The target is a DUF3836 domain-containing protein from Prevotella.

Target sequence: MKKFVFATLMCVAAMSAKAQVLTSETVNNVYEAVSNKADGDYYYNAERKGKDITTMYVYQKATNSKGDITLKPYLKYEYDYALDGTLKNRVAYRWNDSHSDWECTARYDYTLTDNNYFAEFSRYNQKANRFDLPLDRMVYTLKDSINHVICYHRDRPSASFQLVSETAVKEPFVLLAKK

Starting nanobody, numbered sequentially along the chain: QVQLVESGGGSVQAGGSLRLSCAASGNTFIIGTMGWFRQAPGKEREGVAALSTGSGSTYYADSVKGRFTVSLDNAKNTVYLQMNSLKPEDTALYYCAAIDPLFPFPTLTTYAYDYWGQGTQVTVSA

Predicted structure:
């Protein structure tokens, strides 16, 4: 059985190994890397506005009762970008076979300030038909000349965030999406 | 369906160690974040450890911090969970899971993960 290669986001990009900020170029590079693998277990497709991918579809190979290979919808991602090309958010969907439709599951929101890059993860609330407030917040920041990833978590939207980890990282914070 | 494949589970006495490994079936799969989860009978699945392959950042559940270590061996293209000082409370079905490369941070939140393995059983006897 072949082992998969686990890769960093920076190893997927054709240009730089130091990128920590996600951009439209990051999304394009990931799509090119995954879509060029004709014999993989997943098939990828994308919708674009200009150069920017706005939607990525992931299909799984499936075997029907006769042994034929078919493609089943699996995941969908929608991307929204700031004017400078940085990724503002990614909305995730899973295919629901019972309804033959996409179900929204979560969103990731990315924020870049002069001093910080952070991500927030929010669950989609099916009953309320909207995203809940974030349960996870992760901050990439420079502290005492050392780059840190600081992770916060709360168990429900009404609770206060608690610091759950702080990790010093070897690679500097680099803003690759400017320009 | 294509799934991540865990191995290395088994039975061990309390205080012992096990190392779990994670491989995915198929040719090509790009992982931004990998997580280990566990589910004991009658309980909800819970996050154990996560690793961002980009930053190397890790995140551990309080119940395993200091005892478990998640790691990536790029030369072998393998993600491991080293479990030391095992306790009977660690008995569970252990899953590896993955998020695509566009999520650069570790998380123990189950529904953030897109791809899942079938699980490997770990049993720790008193």
């Amino acid at each position: 059985m072949k082992k998969f290669v686990f890769a960093t986001l920076m190893c997927v990009a054709a240009m730089s190994a130091k990128a920590q900020v996600l951009t439209s170029e990051t999304v394009n590079n990931v799509y090119e890397a995954v879509s060029n693998k004709a014999d993989g277990d997943y098939y990828y497709n994308a919708e674009r506005k200009g150069k920017d991918i706005t939607t990525m579809y992931v299909y799984q190979k499936a075997t029907n009762s006769k042994g034929d290979i078919t493609l089943k919808p699996y995941l969908k991602y929608e991307y929204d970008y700031a004017l400078d090309g940085t990724l503002k958010n990614r909305v995730a969907y899973r295919w629901n076979d019972s309804h033959s439709d996409w179900e929204c599951t979560a969103r990731y929101d990315y924020t870049l300030t002069d001093n910080n890059y952070f991500a927030e993860f929010s669950r989609y609330n099916q009953k309320a038909n909207r995203f809940d407030l974030p349960l996870d917040r992760m901050v990439y920041t420079l502290k005492d000349s050392i780059n840190h990833v600081i992770c916060y978590h709360r168990d429900r939207p009404s609770a206060s965030f608690q610091l759950v980890s702080e990790t010093a990282v070897k690679e500097p914070f680099v803003l690759l999406a400017k320009k | 369906q294509v799934q991540l494949v865990e191995s290395g589970g088994g039975s061990v006495q309390a205080g012992g160690s096990l190392r779990l490994s994670c491989a995915a079936s198929g040719n090509t799969f790009i992982i931004g974040t990998m997580g280990w989860f566990r589910q004991a009978p009658g309980k909800e699945r819970e996050g154990v450890a996560a690793l961002s392959t980009g930053s190397g950042s890790t995140y551990y559940a309080d119940s395993v911090k200091g005892r478990f270590t998640v790691s990536l061996d790029n030369a072998k293209n393998t993600v491991y969970l080293q479990m030391n000082s095992l306790k009977p409370e660690d008995t569970a079905l252990y899953y590896c899971a993955a998020i695509d490369p566009l999520f650069p941070f570790p998380t123990l939140t189950t529904y953030a993960y897109d791809y899942w393995g079938q699980g490997t059983q770990v049993t720790v006897s008193a």

All structures and binding effects here are computed estimates that only experiments could confirm.

The first design combined Ile30→Leu/Asp114→Phe. In the starting binder, Ile30 of CDR1 rested against the target's Val34. Asp114 of CDR3 formed a salt bridge with the target's Arg94, hydrogen-bonded to Tyr77 and, through the backbone, to Tyr74, and touched Leu75. Given these mutations, the variant was expected to fall far short of its parent in binding, and it was dropped. No reliable pose emerged. Phenylalanine can replace neither the aspartate's charge nor its side-chain hydrogen bonding, a likely cost, although Leu30 may have contributed.

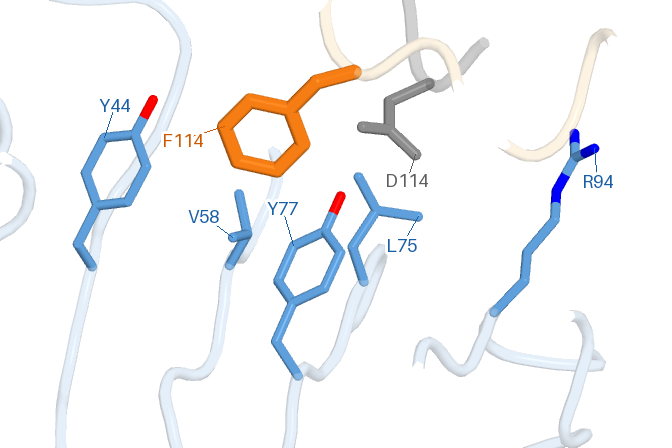
Asp114→Phe, with the old side chain in gray, the new one in orange, and target residues including Leu75, Tyr77 and Arg94 in blue. Only one of the repeated predictions is pictured each time, with dashes for its possible hydrogen bonds; the text counts only contacts that most of the models share.

Next came Pro101→Trp/Phe105→Trp, both in CDR3. Pro101 only grazed the target's Leu9 and Val30, while Phe105 lay against its Ala119 and Met138. Relative to the parent, the pair left the predicted association about the same, so the parent stayed. In a shifted pose, Trp101 packed against target Val27 and Val30, Trp105 kept the old ring's partners, and the binder's Asp114 added a backbone hydrogen bond to Arg94. There seemed to be room for larger rings, but no net reward.

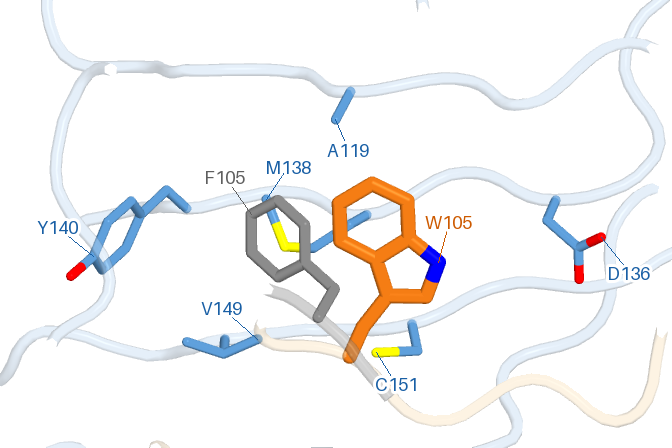
Phe105→Trp beside target residues including Ala119, Asp136 and Met138.

Pro106→Leu changed a CDR3 residue that only brushed the target's Met138 and Cys151. After this mutation, the binder showed a large loss in predicted affinity and was set aside. It could not be placed on the target with confidence. Such light contacts hardly explain the loss, but proline restricts the backbone, and this one may hold the loop in shape.

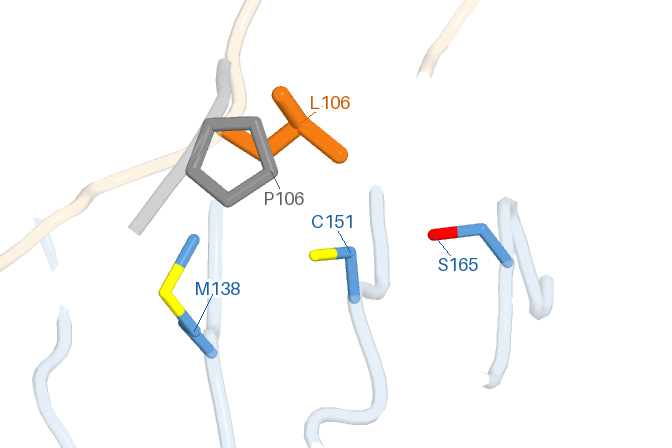
Pro106→Leu near the target's Met138, Cys151 and Ser165.

Phe29→Ser replaced a CDR1 residue that had no stable contact with the target. The mutation was predicted to be affinity-reducing and was not kept. The pose moved, leaving Ser29 in faint contact with target Thr8 and Ala33. The phenyl ring may have supported CDR1 within the nanobody, which a small polar side chain would do poorly.

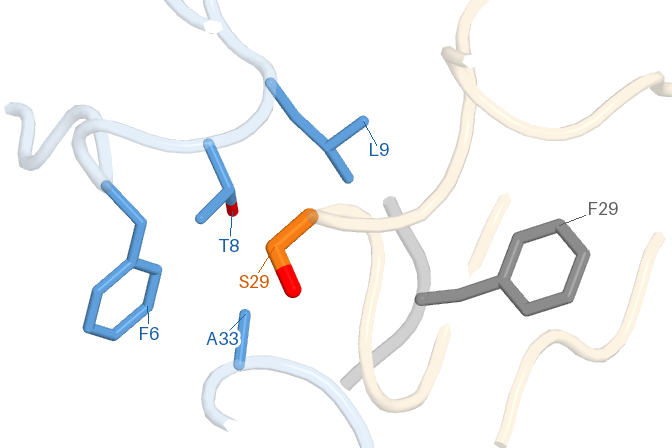
Phe29→Ser near the target's Phe6, Thr8, Leu9 and Ala33, with the old binder laid onto the new pose.

The next design was Gly54→Met/Tyr111→Phe. Gly54 in CDR2 made no lasting target contact, whereas Tyr111 in CDR3 both packed against and hydrogen-bonded to the target's Arg123. This pair, compared with the parent, was predicted to enhance affinity, and the design became the new parent. As the pose shifted, Met54 reached target Gln20. Phe111 lost the hydrogen bond to Arg123 but still lay against it, adding contact with Thr105 and a backbone hydrogen bond to Arg94. The binder's Phe105 also picked up target Phe121 and Asp136. Better seating of CDR3 may have outweighed the lost bond, though neither mutation can take the credit alone.

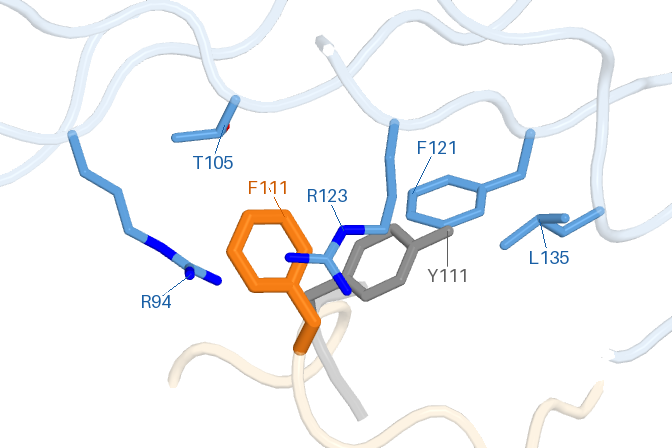
Tyr111→Phe among target residues including Arg94, Thr105 and Arg123.

In this parent, Pro101 packed against the target's Val30, and the following design made it Pro101→Leu. With the parent as the baseline, the mutation sharply lowered predicted affinity and was discarded. No dependable pose was found. Since tryptophan had been tolerated here, albeit in another parent and alongside a second mutation, proline did not appear essential. The contacts leave leucine's effect unexplained.

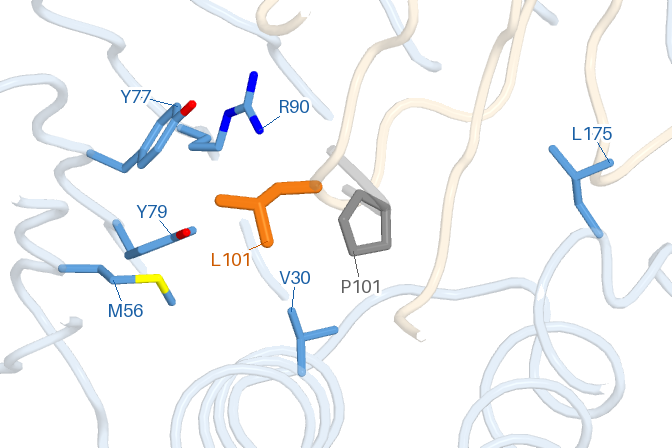
Pro101→Leu near target residues including Val30, Tyr77, Tyr79 and Arg90.

Asn27→Ser/Ser55→Asp altered CDR1, where Asn27 skimmed the target's Lys37, and CDR2, where Ser55 sat against its Val149. Given both mutations, the variant was expected to bind far less well than the parent, which was retained. In a displaced pose, Ser27 hydrogen-bonded to target Asp39, Asp55 touched Val169, and framework Gln3 bonded to Asp41. However, the binder's Ser57 traded its hydrogen bond to Thr167 for simple packing, Tyr59 left His153, and Phe105 left Phe121. Placing a charge by nonpolar valines may have unsettled the interface, but the two mutations were not separated.

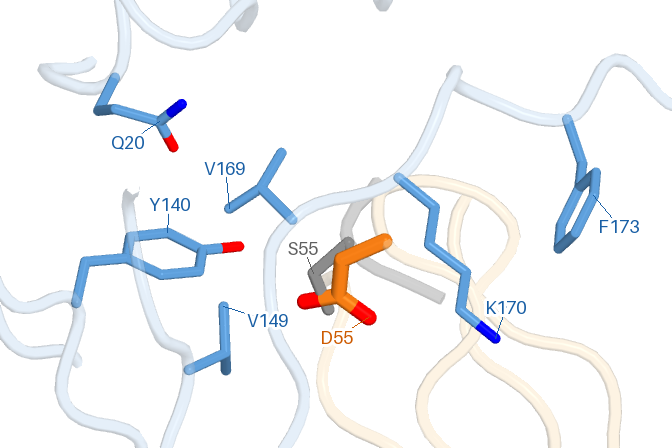
Ser55→Asp near target residues including Val149, Val169 and Lys170.

Pro106→Leu was then tried in the current parent, where the proline packed against the target's Cys151. Relative to that parent, it greatly weakened the predicted association and was again left behind. Once more there was no credible pose. The same result in two backgrounds supported the idea that this loop relies on proline's shape or stiffness.

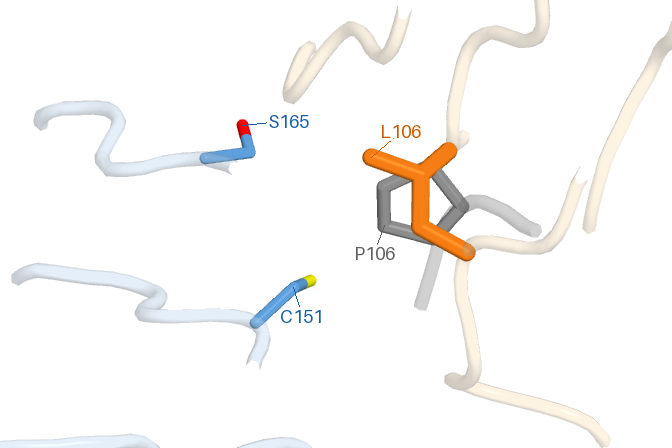
Pro106→Leu beside the target's Cys151 and Ser165.

Gly56→Asp/Thr109→Asn changed two residues with only glancing contacts, Gly56 in CDR2 with the target's Thr167 and Thr109 in CDR3 with its Asp136 and His153. After these mutations, the binder showed a steep drop in computed affinity, and the parent stood. The complex had no trustworthy pose. Glycine permits tight turns that other residues can strain, and threonine's branched side chain can steady a loop, so either loss might have been responsible.

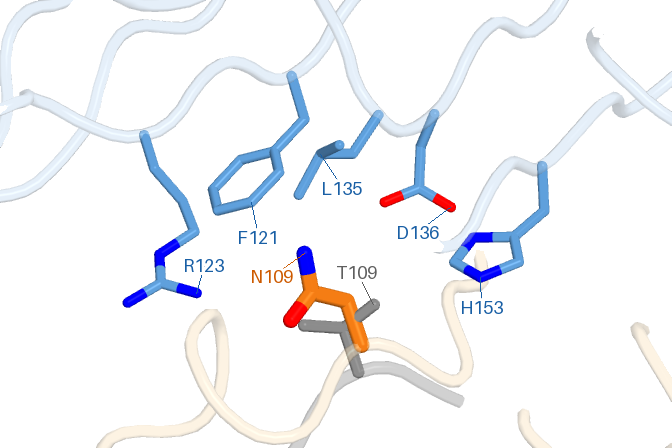
Thr109→Asn near target residues including Phe121, Asp136 and His153.

Ser57→Thr/Leu102→Ile made two conservative swaps. Ser57 in CDR2 hydrogen-bonded to the target's Thr167. Leu102 in CDR3 nestled among its Leu22, Val30, Tyr79 and Arg90, with a backbone hydrogen bond to Tyr110. The pair was predicted to be affinity-reducing and was not carried forward. The pose shifted, Thr57 merely touched Thr167, and Ile102 kept only Leu22 and Arg90. The binder's Phe103 and Phe105 both lost target Phe121. Both new side chains branch next to the backbone, which may have hindered hydrogen bonding at one site or packing at the other.

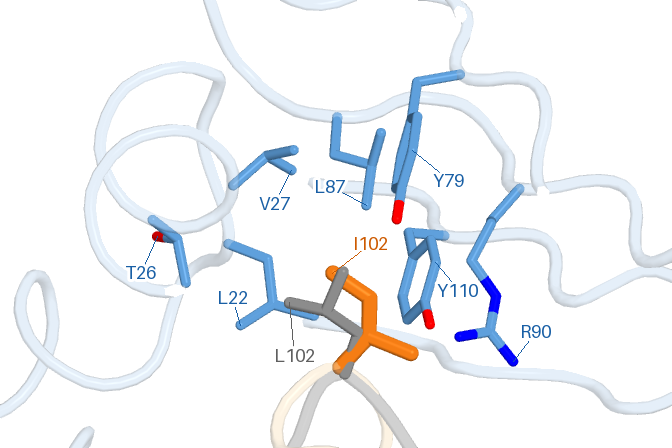
Leu102→Ile among target residues including Leu22, Tyr79, Arg90 and Tyr110.

Tyr113→Val replaced a CDR3 residue that made only slight contact with the target's Arg94 in this parent. The mutation, compared with the parent, was predicted to reduce affinity substantially, and tyrosine stayed. No convincing pose was obtained. The ring may brace the nanobody's own loop, or valine may distort the backbone next to the salt-bridging Asp114.

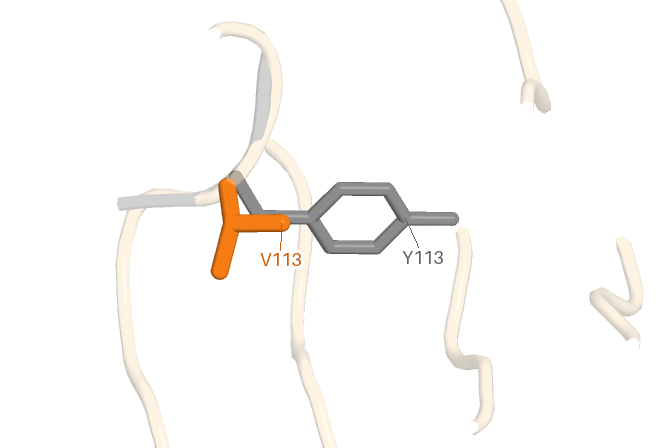
Tyr113→Val, with the variant laid onto the earlier design's pose and no target residue close enough to be drawn.

Phe103→Ala removed a CDR3 ring that packed against the target's Tyr108 and Phe121. With the parent as the baseline, it raised predicted affinity, making this design the new parent. Ala103 still touched Tyr108, and its neighbors gained contacts: Leu102 with target Val27, Pro104 with Ala119, and Phe105 with Tyr108. The ring had probably been crowding the loop, and a methyl group let the surrounding residues settle closer.

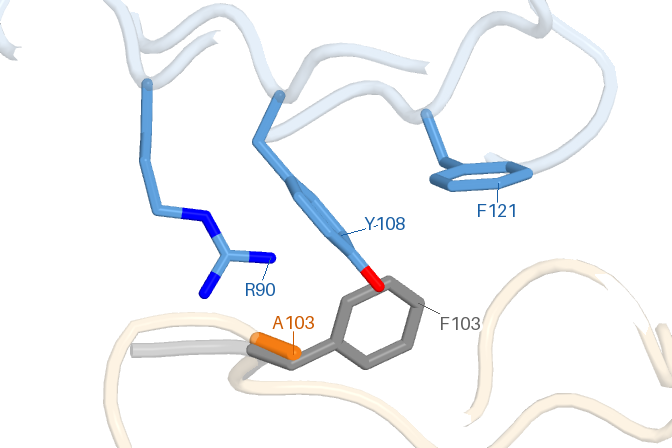
Phe103→Ala near the target's Arg90, Tyr108 and Phe121.

One position along, Pro104→Leu changed a residue resting on the target's Ala119 and Met138. Given this mutation, the variant was expected to surpass its parent in binding, and it took the parent's place. Leu104 kept Met138 and, in place of Ala119, reached Leu22, Tyr110 and Tyr117, although the binder's Leu102 lost target Val27. The longer hydrophobic side chain apparently filled an aliphatic and aromatic pocket that proline could not.

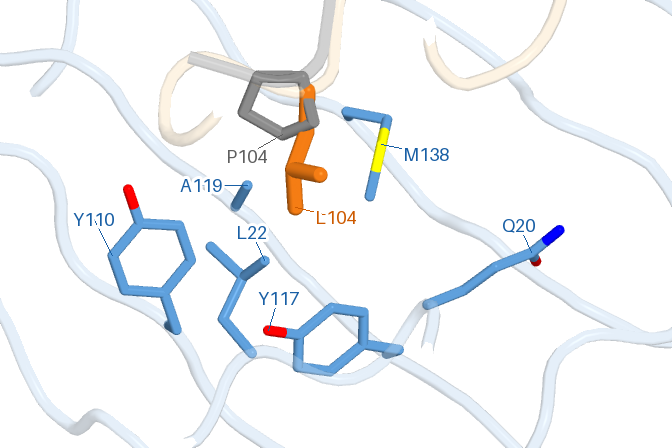
Pro104→Leu among target residues including Leu22, Tyr110, Tyr117 and Met138.

Leu102→Phe enlarged a residue that now packed against the target's Leu22, Tyr79, Leu87 and Arg90 and made a backbone hydrogen bond to Tyr110. Relative to the parent, it did not appreciably alter the predicted association, so leucine remained. Phe102 kept all those contacts and added target Val27 and Val30. Elsewhere, the binder's Thr107 and Asp114 lost their hydrogen bonds to Asp136 and Tyr77, respectively, which may have cancelled the extra packing.

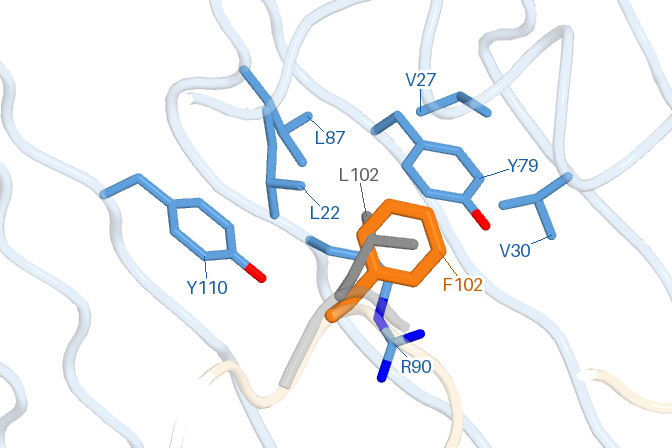
Leu102→Phe among target residues including Leu22, Val27, Val30 and Tyr79.

Met54→Leu revisited CDR2, where the methionine now touched the target's Ser16. After this mutation, the binder showed rough parity in predicted affinity with the parent, which was kept. Leu54 had no persistent target contact, suggesting that methionine's contact contributed little in this background.

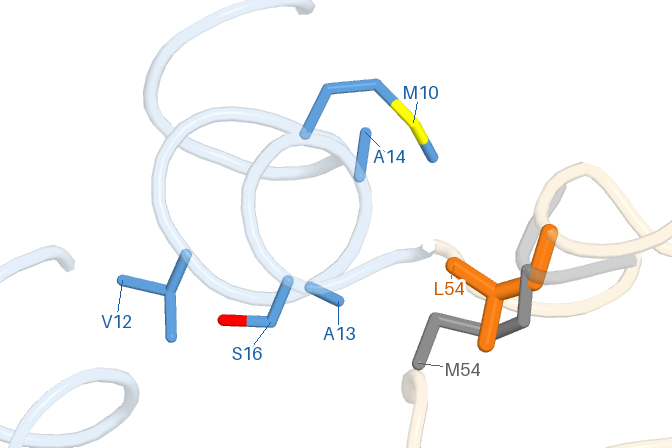
Met54→Leu near target residues including Val12, Ala13 and Ser16.

The best design overall carried Gly54→Met/Phe103→Ala/Pro104→Leu/Tyr111→Phe. It had a confidently modelled interface and was predicted to bind far better than the starting nanobody.

Final sequence: QVQLVESGGGSVQAGGSLRLSCAASGNTFIIGTMGWFRQAPGKEREGVAALSTMSGSTYYADSVKGRFTVSLDNAKNTVYLQMNSLKPEDTALYYCAAIDPLALFPTLTTFAYDYWGQGTQVTVSA

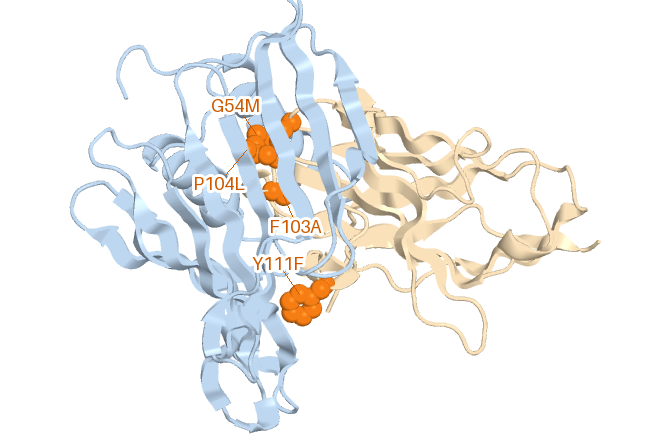
The final complex, with the target in pale blue, the binder in pale orange, and side chains that differ from the start as orange spheres.

For this target, the predictions favor a CDR3 that lays well-fitted hydrophobic side chains across the strands. Binder position 102 suits leucine or phenylalanine near target Leu22, Tyr79 and Leu87. Position 103 favors a small residue against Tyr108, and 104 a leucine reaching Tyr110, Tyr117 and Met138. An aromatic ring at 105 covers Ala119 and Met138, and phenylalanine at 111 lies against Arg123.

Polar contacts frame this core in the model. The binder's Asp100 and Asp114 pair with target Arg90 and Arg94, Thr107 and Thr109 hydrogen-bond to Asp136, and Ser57 bonds to Thr167. Ile30 adds hydrophobic packing against the target's helices.

The predictions also favor keeping the binder's Phe29, Pro106 and Tyr113 despite their modest or absent target contacts, and avoiding leucine at 101. Aspartate at 55 or 56, isoleucine at 102 and phenylalanine at 114 deserve caution, though each appeared only alongside another mutation. Added bulk was favored where it filled a pocket without disturbing the loop's other contacts.